Mutating an antibody against a cyclophilin-like domain

A tryptophan on one strand of the target, a bacterial cyclophilin-like domain-containing protein, touches both chains of the starting antibody Fv. Every structure and binding outcome here is computed, not measured.

Target: MIVTVNGHDLELELADNRSAQALVDLVGTEGLTLTMEDYGGFEKVGLLPQRLHADDEQITTGPGDVILYQGDKLAIYDGTNSWSFTRLGRITGVGEQELRQVLGPGDISATLRRSGTEG

Starting design: VH: EVQLLESGGGVVQPGGSLRLSCAASGFTFSKYDMNWVRQAPGRGLEWVSAIIAIGDDTYYADSVKGRFTISRDNSKNTLYLQMNSLRAEDTAVYYCAKYEKGGFSDGGPHGLDYWGQGTLVTVSS VL: DIVMTQSPLSLPVTPGEPASISCRSSQSLLADYGITFVDWYLQKPGQSPQLLIYLASNRLSGVPDRFSGSGSGTDFTLKISRVEAEDVGVYYCMQILEIPYTFGQGTRLEIK

Folding the sequences together gives this model.
């Protein structure tokens, strides 16, 4: 799956679970654009248009982790937290500093699309 | 600069109620988790309650669960602790504290990075 | 609940000498990414607690470099290489891995 933020395409490697599959189904062939609020400069959080299946467990996050919070929020981490989340995947192919630069300060708009779908 | 100022402490009889306030400034209040921590006279620190910036999630120590309610008003930059059915063991200085989620890679601190001066609650018959 | 146990509970030190404070947790605080979820706080006489060390070993900005934290898993140490008069107070470790957050009992550092 590809996540586009601030004009940069980031690869999201999905977790092998039911919740990650539900995200793929929600994104569909048309893609999904979320407005994501910055919280503390270490996480971006966006409300999903529908609730997904969640299997919450105690998770420690790091830069690039993508998680489902309370079934209806997608979060992209640029920092650490230890909390009850469902894993959706991890942004790969970029280092921590590059990811921080791409996400930037403040709120973002993120566009999710399936890999191999040409615009 | 970050400032946290607690108020609403006082003397109350067992079974009584008090509402503590914490006025916040110097940061975007709505974007940070907030906590209450208390310290009985001559004793150590005890975490009491937290409220999460995202959503309405609230958490409590077992010793206060069902009696205390944490809340926040983001339009007034104010954190609250409603304390009901007070007991002698609730006698303490109550601190509000900001929780920062930094500390991975080159990020900032992680933990209770700013504390208020505290407000004293005395529960005595 | 994770229990945090400090030792010693009282620590008299001669100025200029080193000091060492132990903290142990009832469960491992070492998580993914090699992160250890323990903080250290100092409460100086008559003051509110202040954060010194976060995530086991990171000094908060403005904390003197004579303070250092170490450890992972269940055993953690705060060291002061040369104690100064301004270092007196009560030191607390705190686990921040999971709610409810819990503190150690405190270690009172005093000048002999």
């Amino acid at each position: 799956m590809i996540v586009t933020v601030n004009g940069h395409d980031l690869e999201l490697e999905l977790a092998d679970n039911r919740s990650a599959q539900a995200l793929v189904d929600l994104v569909g062939t048309e893609g999904l654009t979320l407005t994501m609020e910055d919280y503390g400069g270490f996480e971006k959080v966006g409300l999903l248009p529908q609730r997904l299946h969640a299997d919450d467990e105690q998770i420690t996050t790091g830069p690039g982790d993508v998680i489902l919070y309370q079934g209806d929020k997608l979060a992209i981490y640029d920092g650490t937290n230890s909390w009850s989340f469902t894993r959706l995947g991890r942004i790969t192919g970029v280092g921590e500093q590059e990811l921080r630069q791409v996400l930037g300060p403040g709120d973002i708009s993120a566009t999710l699309r399936r890999s191999g779908t040409e615009g | 600069e970050v400032q946290l100022l607690e108020s609403g402490g006082g003397v109350v009889q067992p079974g009584g109620s008090l509402r503590l306030s914490c006025a916040a400034s110097g940061f975007t209040f709505s974007k940070y988790d907030m906590n209450w921590v208390r310290q009985a006279p001559g004793r150590g620190l005890e975490w009491v309650s937290a409220i999460i910036a995202i959503g309405d999630d609230t958490y409590y120590a077992d010793s206060v669960k069902g009696r205390f309610t944490i809340s926040r008003d983001n339009s007034k930059n104010t954190l609250y602790l409603q304390m009901n059915s007070l007991r002698a063991e609730d006698t303490a200085v109550y601190y509000c504290a900001k929780y920062e989620k930094g500390g991975f890679s080159d990020g900032g601190p992680h933990g209770l990075d700013y504390w208020g001066q505290g407000t004293l609650v005395t529960v005595s018959s | 609940d994770i229990v945090m146990t400090q030792s010693p509970l009282s620590l008299p030190v001669t100025p200029g000498e080193p000091a060492s404070i132990s903290c142990r947790s009832s469960q491992s605080l070492l998580a993914d990414y090699g992160i250890t979820f323990v903080d250290w706080y100092l409460q100086k006489p008559g003051q509110s607690p202040q954060l010194l060390i976060y995530l086991a070993s990171n000094r908060l900005s403005g904390v003197p470099d004579r303070f250092s934290g170490s450890g992972s898993g269940t055993d953690f140490t705060l060291k002061i290489s040369r104690v100064e008069a301004e270092d007196v107070g009560v030191y607390y470790c705190m686990q921040i891995l999971e709610i409810p957050y819990t503190f150690g009992q405190g270690t009172r550092l005093e000048i002999k």

H: and L: mark the antibody's heavy and light chains, each numbered sequentially. Unprefixed residues, such as that tryptophan, W83, belong to the target. Each design is built from and compared with the working design, the best so far.

Q: H:I52 rests on W83, and H:F104 on G62, P63, G79, T80 and E96. Does predicted binding survive H:I52→M and H:F104→H intact?

A: Yes, about intact, and the working design stays. Methionine still covers W83. Histidine keeps P63 and hydrogen-bonds to E96, perhaps offsetting its lost packing.

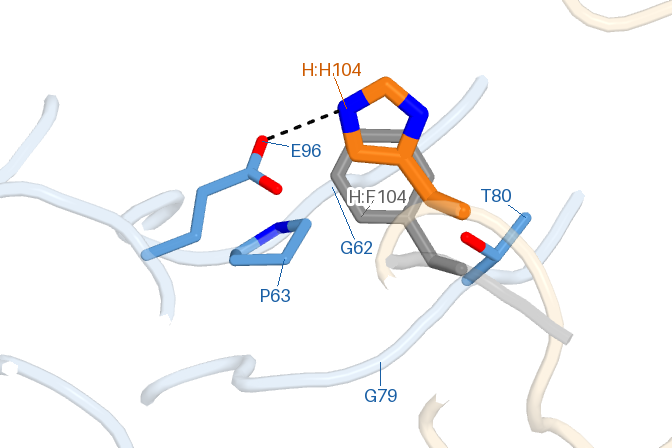
H:F104→H beside G62, P63, T80 and E96, with the old side chain gray, the new one orange and target residues blue. In every panel, a dashed line is a polar contact in that particular model; the discussion ignores those that don't recur across predictions.

Q: In CDR-L1, L:A31 touches T60, while L:Y33 lies along T60–G62 and hydrogen-bonds to D65 and R90. With L:A31→H and L:Y33→R, is the modelled binder better, worse or equivalent?

A: Far worse, with no reliable pose. Histidine may crowd T60, and arginine may be repelled by R90.

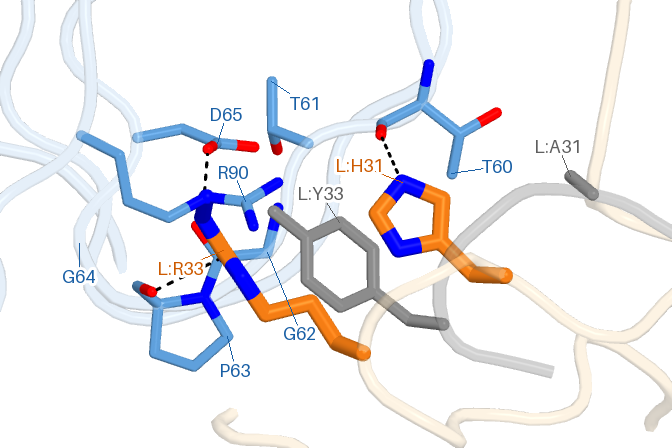
L:Y33→R and L:A31→H near T60–D65 and R90.

Q: H:D57 hydrogen-bonds to Y69 and Q70, and L:Y101 grazes W83. Do H:D57→E and L:Y101→H disrupt predicted association?

A: Yes, it weakens. Glutamate retains those bonds, while histidine makes no lasting target contact. The longer acid may fit less comfortably, or the tyrosine may have supported nearby loops; the contacts do not settle it.

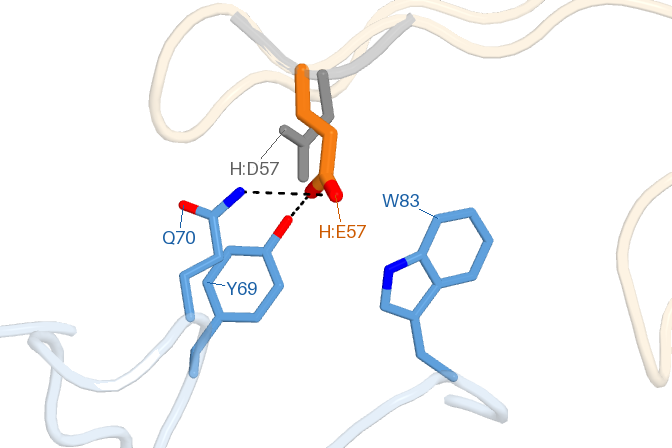
H:D57→E with Y69, Q70 and W83.

Q: H:Y32 sits against G40, and L:F37 against T60 and S82. Does modelled binding survive H:Y32→W and L:F37→Y?

A: No, it weakens greatly, and no dependable pose emerges. Tryptophan may be too bulky against the G40 loop, or the added hydroxyl may be buried without a partner.

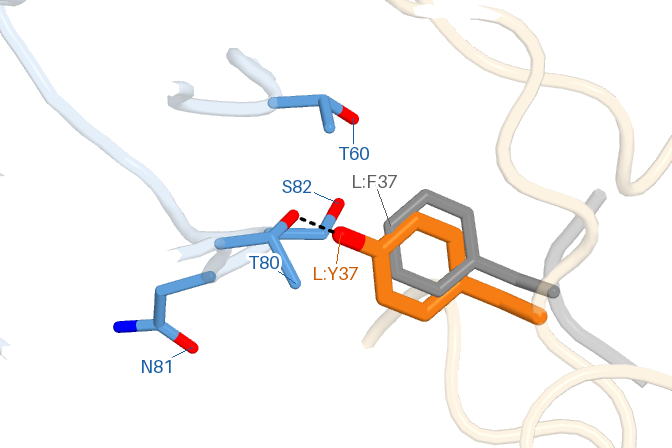
L:F37→Y with T60, T80, N81 and S82.

Q: H:S30 only brushes Y39, while L:Y33 bonds to D65 and R90. Evaluate H:S30→A with L:Y33→R: better, worse or equivalent?

A: A worse predicted binder. Alanine still brushes Y39. Arginine forms a salt bridge with D65 but brings its positive charge near R90, and elsewhere H:K101 loses its salt bridge to E43. A neutral hydroxyl probably suits these oppositely charged neighbours better.

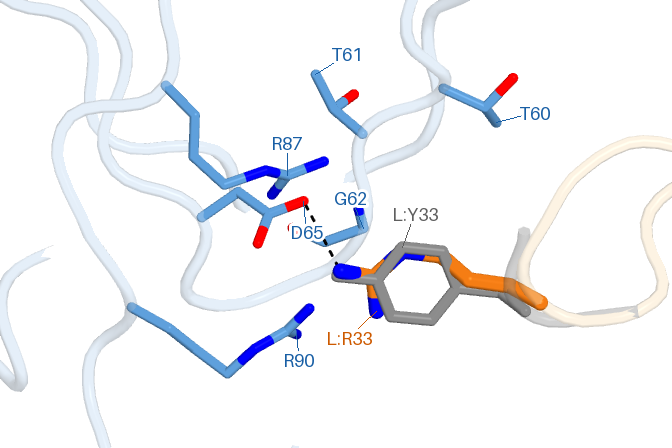
L:Y33→R with T61, G62, D65 and R90.

Q: H:F104, in CDR-H3, spreads over G62, P63, G79, T80 and E96, and L:F37 meets T60 and S82. Do H:F104→G and L:F37→W disrupt association?

A: No, predicted association improves, and this becomes the working design. Tryptophan hydrogen-bonds to T60 and covers T60, T80, N81 and S82. Glycine gives up the old contacts and just grazes R100. H:H110 gains hydrogen bonds to T80 and L:E98 meets Q58, though H:K101 loses its bridge to E43. The broad indole, with its NH donor, plausibly suits this polar patch, and glycine may let CDR-H3 settle, but their contributions cannot be separated.

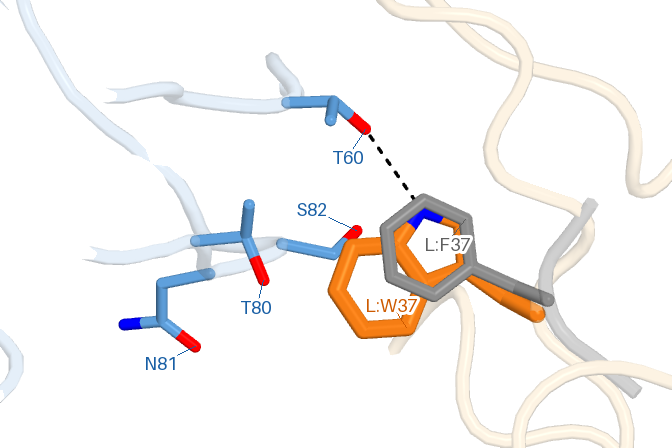
L:F37→W with T60, T80, N81 and S82.

Q: L:I35 leans on T80, and the backbone of L:L97 hydrogen-bonds to Q58 and S82. Does predicted binding survive L:I35→Q and L:L97→S?

A: No, it falls sharply, leaving the pose uncertain. Glutamine removes a hydrophobic partner for T80. Serine could make the same backbone bonds, but leucine may help hold CDR-L3 in position for them.

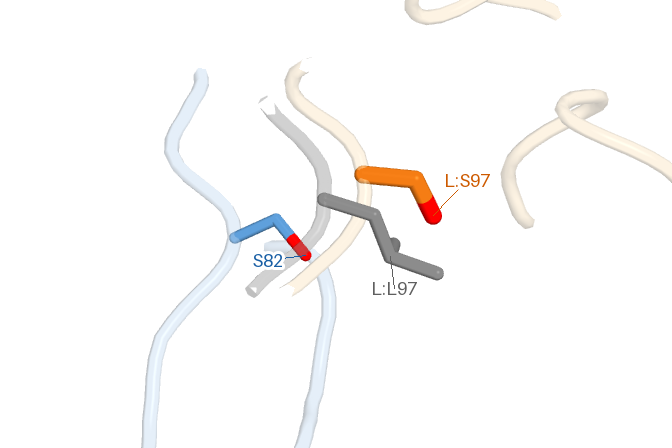
L:L97→S beside S82.

Q: H:K31 forms a salt bridge with E37, bonds to the D38 backbone and touches Y39, while L:Y33 links D65 and R90. How do H:K31→A and L:Y33→S compare?

A: They give a far worse predicted binder with no trustworthy pose. Both short side chains probably fall short of the old partners, releasing an anchor on each chain.

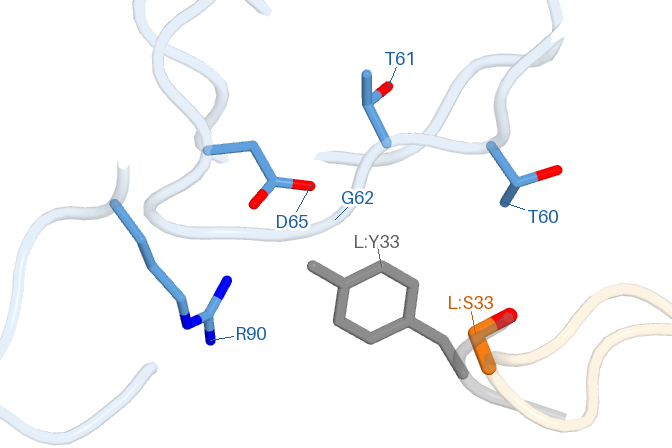
L:Y33→S laid onto the working design's pose, with T60–G62, D65 and R90.

Q: H:D57 bonds to Y69 and Q70, and L:A31 touches T60. Do H:D57→I and L:A31→G disrupt modelled association?

A: Yes, severely, and no convincing pose is found. Isoleucine cannot accept the aspartate's hydrogen bonds, while glycine removes a methyl group and may loosen CDR-L1.

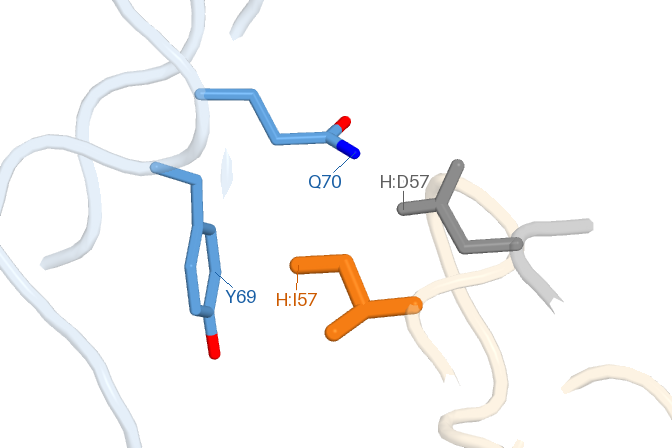
H:D57→I with Y69 and Q70.

Q: L:D32 forms a salt bridge with R87, and L:I35 rests on T80. Does predicted binding survive L:D32→S and L:I35→K?

A: No, it is much weaker and lacks a settled pose. Removing an acid and adding a base makes CDR-L1 more positive, probably a poor match for R87 and R90.

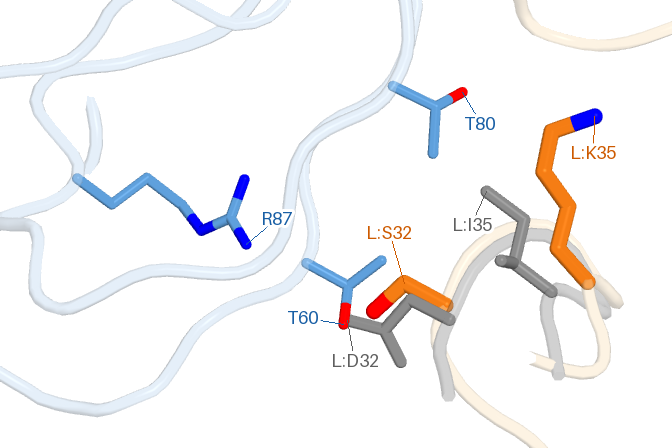
L:D32→S and L:I35→K with T60, T80 and R87.

Q: H:S30 skims Y39, and L:I35 contacts T80. Evaluate H:S30→V with L:I35→S: better, worse or equivalent?

A: A far worse binder in the prediction. Valine still skims Y39, but serine loses T80. The hydrogen bonds from L:W37 to T60 and from H:H110 to the T80 side chain also go, as does L:Y33's contact with T60. Isoleucine may brace this whole cluster, although valine could share the blame.

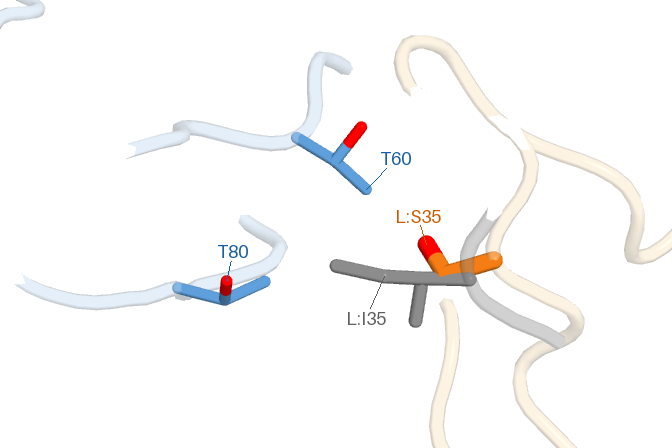
L:I35→S with T60 and T80.

Q: H:I52 lies against W83, which L:Y101 only grazes. Do H:I52→M and L:Y101→V disrupt association?

A: Yes, predicted association drops steeply. Methionine keeps W83, while valine has no steady partner. H:Y59 gains a bond to W83 and H:K101 regains E43, but H:H110 loses a bond to T80. Since methionine was tolerated in an earlier pair, suspicion falls on losing L:Y101, which may support the antibody's own structure.

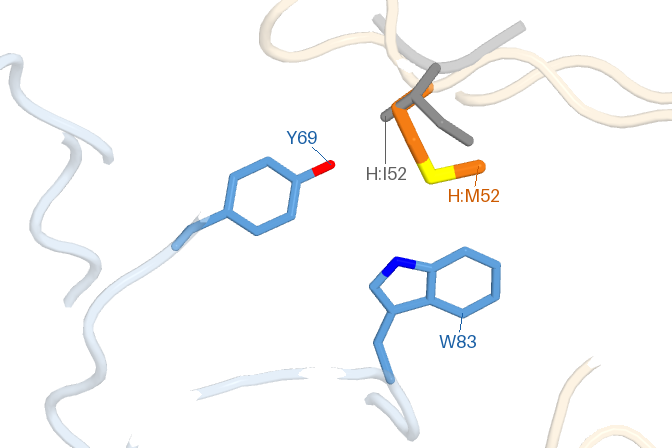
H:I52→M with Y69 and W83.

Q: H:K101 now contacts F42 and N81, and L:W37 bonds to T60 while covering T80–S82. Does modelled binding survive H:K101→I and L:W37→H?

A: No, it weakens. Isoleucine touches F42, E43 and N81. Histidine keeps the T60 bond but loses the broad packing, and H:H110 loses a bond to T80. The hydrogen bond alone seems insufficient, though removing a positive charge near E43 may also matter.

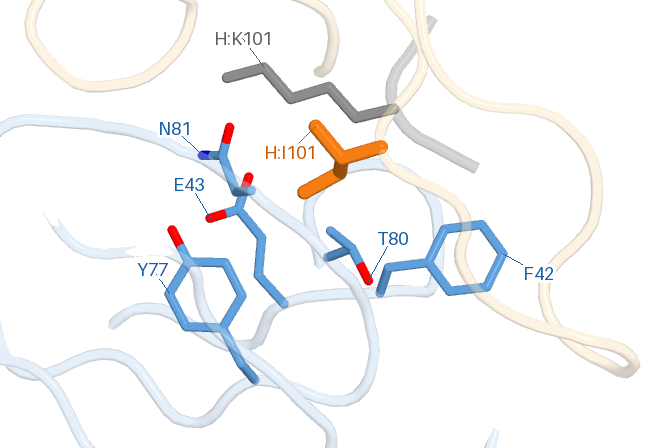
H:K101→I with F42, E43 and N81.

Q: L:Y33 lies along T60–G62 and bonds to D65 and R90, while L:I99 touches W83. Are L:Y33→I and L:I99→A better, worse or equivalent?

A: Far worse for predicted binding, with no credible pose. Isoleucine has neither the flat ring nor the hydroxyl, and alanine probably leaves W83 less covered.

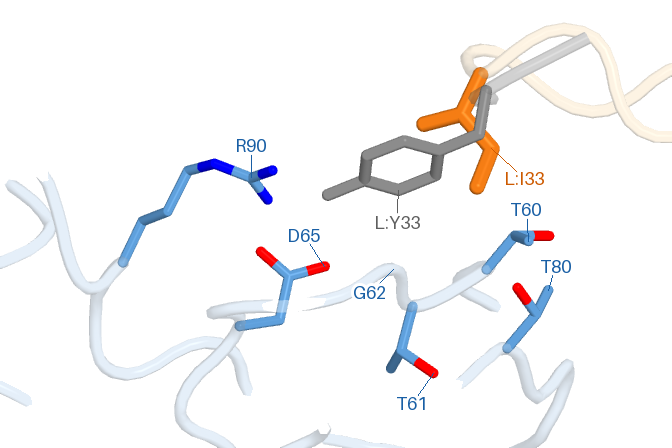
L:Y33→I with T60–G62, D65 and R90.

Q: H:I54, in CDR-H2, nestles among Y39, V45, Y69 and K73, while H:S105 has no lasting target contact. Do H:I54→V and H:S105→N disrupt association?

A: No, association is predicted to improve, and both mutations join the working design. Valine keeps the same neighbours, and asparagine just brushes R100. The contacts do not explain the gain; a slightly smaller side chain may simply fit the pocket more easily.

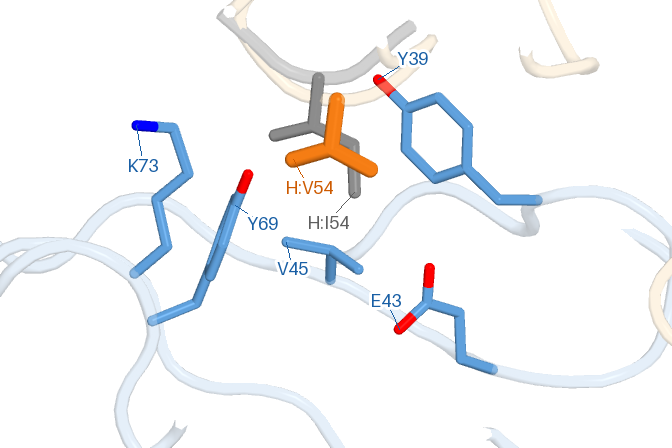
H:I54→V with Y39, V45, Y69 and K73.

Q: H:V54 sits in that pocket, and L:D32 pairs with R87. Does predicted binding survive H:V54→F and L:D32→Y?

A: No, it weakens greatly. Phenylalanine keeps Y39, V45 and K73 but loses Y69, suggesting it is too large to seat fully. Tyrosine gives up the salt bridge and only skims T60.

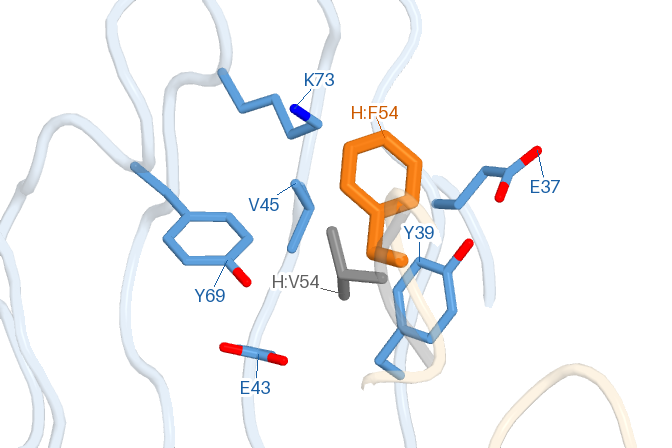
H:V54→F with Y39, V45, Y69 and K73.

Q: H:K101 touches F42 and N81, and L:D32 pairs with R87. Evaluate H:K101→R with L:D32→E: better, worse or equivalent?

A: A better predicted binder, and both mutations are kept. Arginine retains its neighbours and adds a hydrogen bond to N81. Glutamate preserves the R87 salt bridge while reaching T60 and bonding to its backbone. H:H110 trades its bond to the T80 backbone for packing there. Both mutations conserve charge and extend reach, and either may account for the gain.

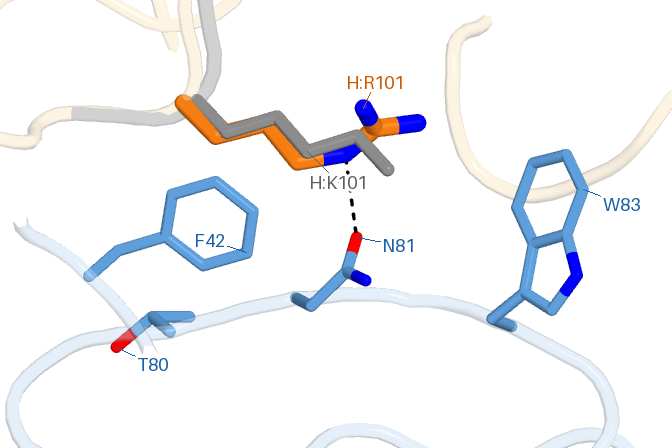
H:K101→R with F42, T80, N81 and W83.

This is the best design overall, carrying H:I54→V, H:K101→R, H:F104→G, H:S105→N, L:D32→E and L:F37→W. It is predicted to bind far better than the start, with a confidently modelled interface.

Final design: VH: EVQLLESGGGVVQPGGSLRLSCAASGFTFSKYDMNWVRQAPGRGLEWVSAIIAVGDDTYYADSVKGRFTISRDNSKNTLYLQMNSLRAEDTAVYYCAKYERGGGNDGGPHGLDYWGQGTLVTVSS VL: DIVMTQSPLSLPVTPGEPASISCRSSQSLLAEYGITWVDWYLQKPGQSPQLLIYLASNRLSGVPDRFSGSGSGTDFTLKISRVEAEDVGVYYCMQILEIPYTFGQGTRLEIK

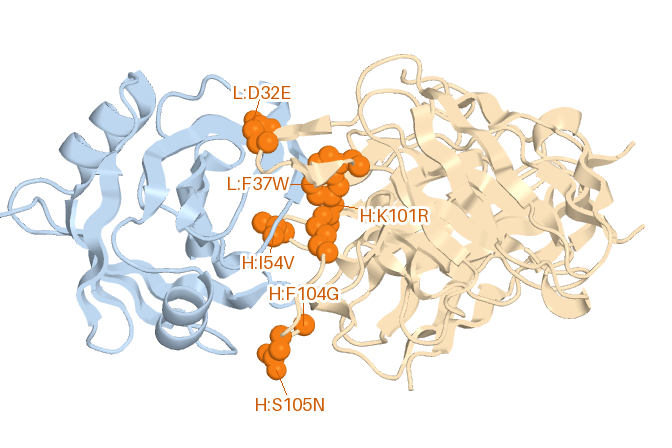
The final complex, with the target pale blue, the binder pale orange and side chains that differ from the start as orange spheres.

Mutations came in pairs, so each position's preference is an inference. Around T60 and T80–S82, the predictions favor tryptophan at L:37 for broad packing and a hydrogen bond, with hydrophobic isoleucine at L:35. They favor tyrosine at L:33 between D65 and R90, an acid at L:32 facing R87, and alanine at L:31. L:L97 supplies backbone bonds to Q58 and S82, while H:I52, H:Y59 and L:I99 cover W83.

Elsewhere on the heavy chain, they favor lysine at H:31 for E37, a small branched hydrophobe at H:54, aspartate at H:57 for Y69 and Q70, and arginine at H:101 for N81. H:104 needs no large side chain.

They argue against adding positive charge to CDR-L1, putting a bulky ring at H:54, shortening the anchors at H:31 and L:33, and replacing L:Y101 merely because it makes little contact with the target.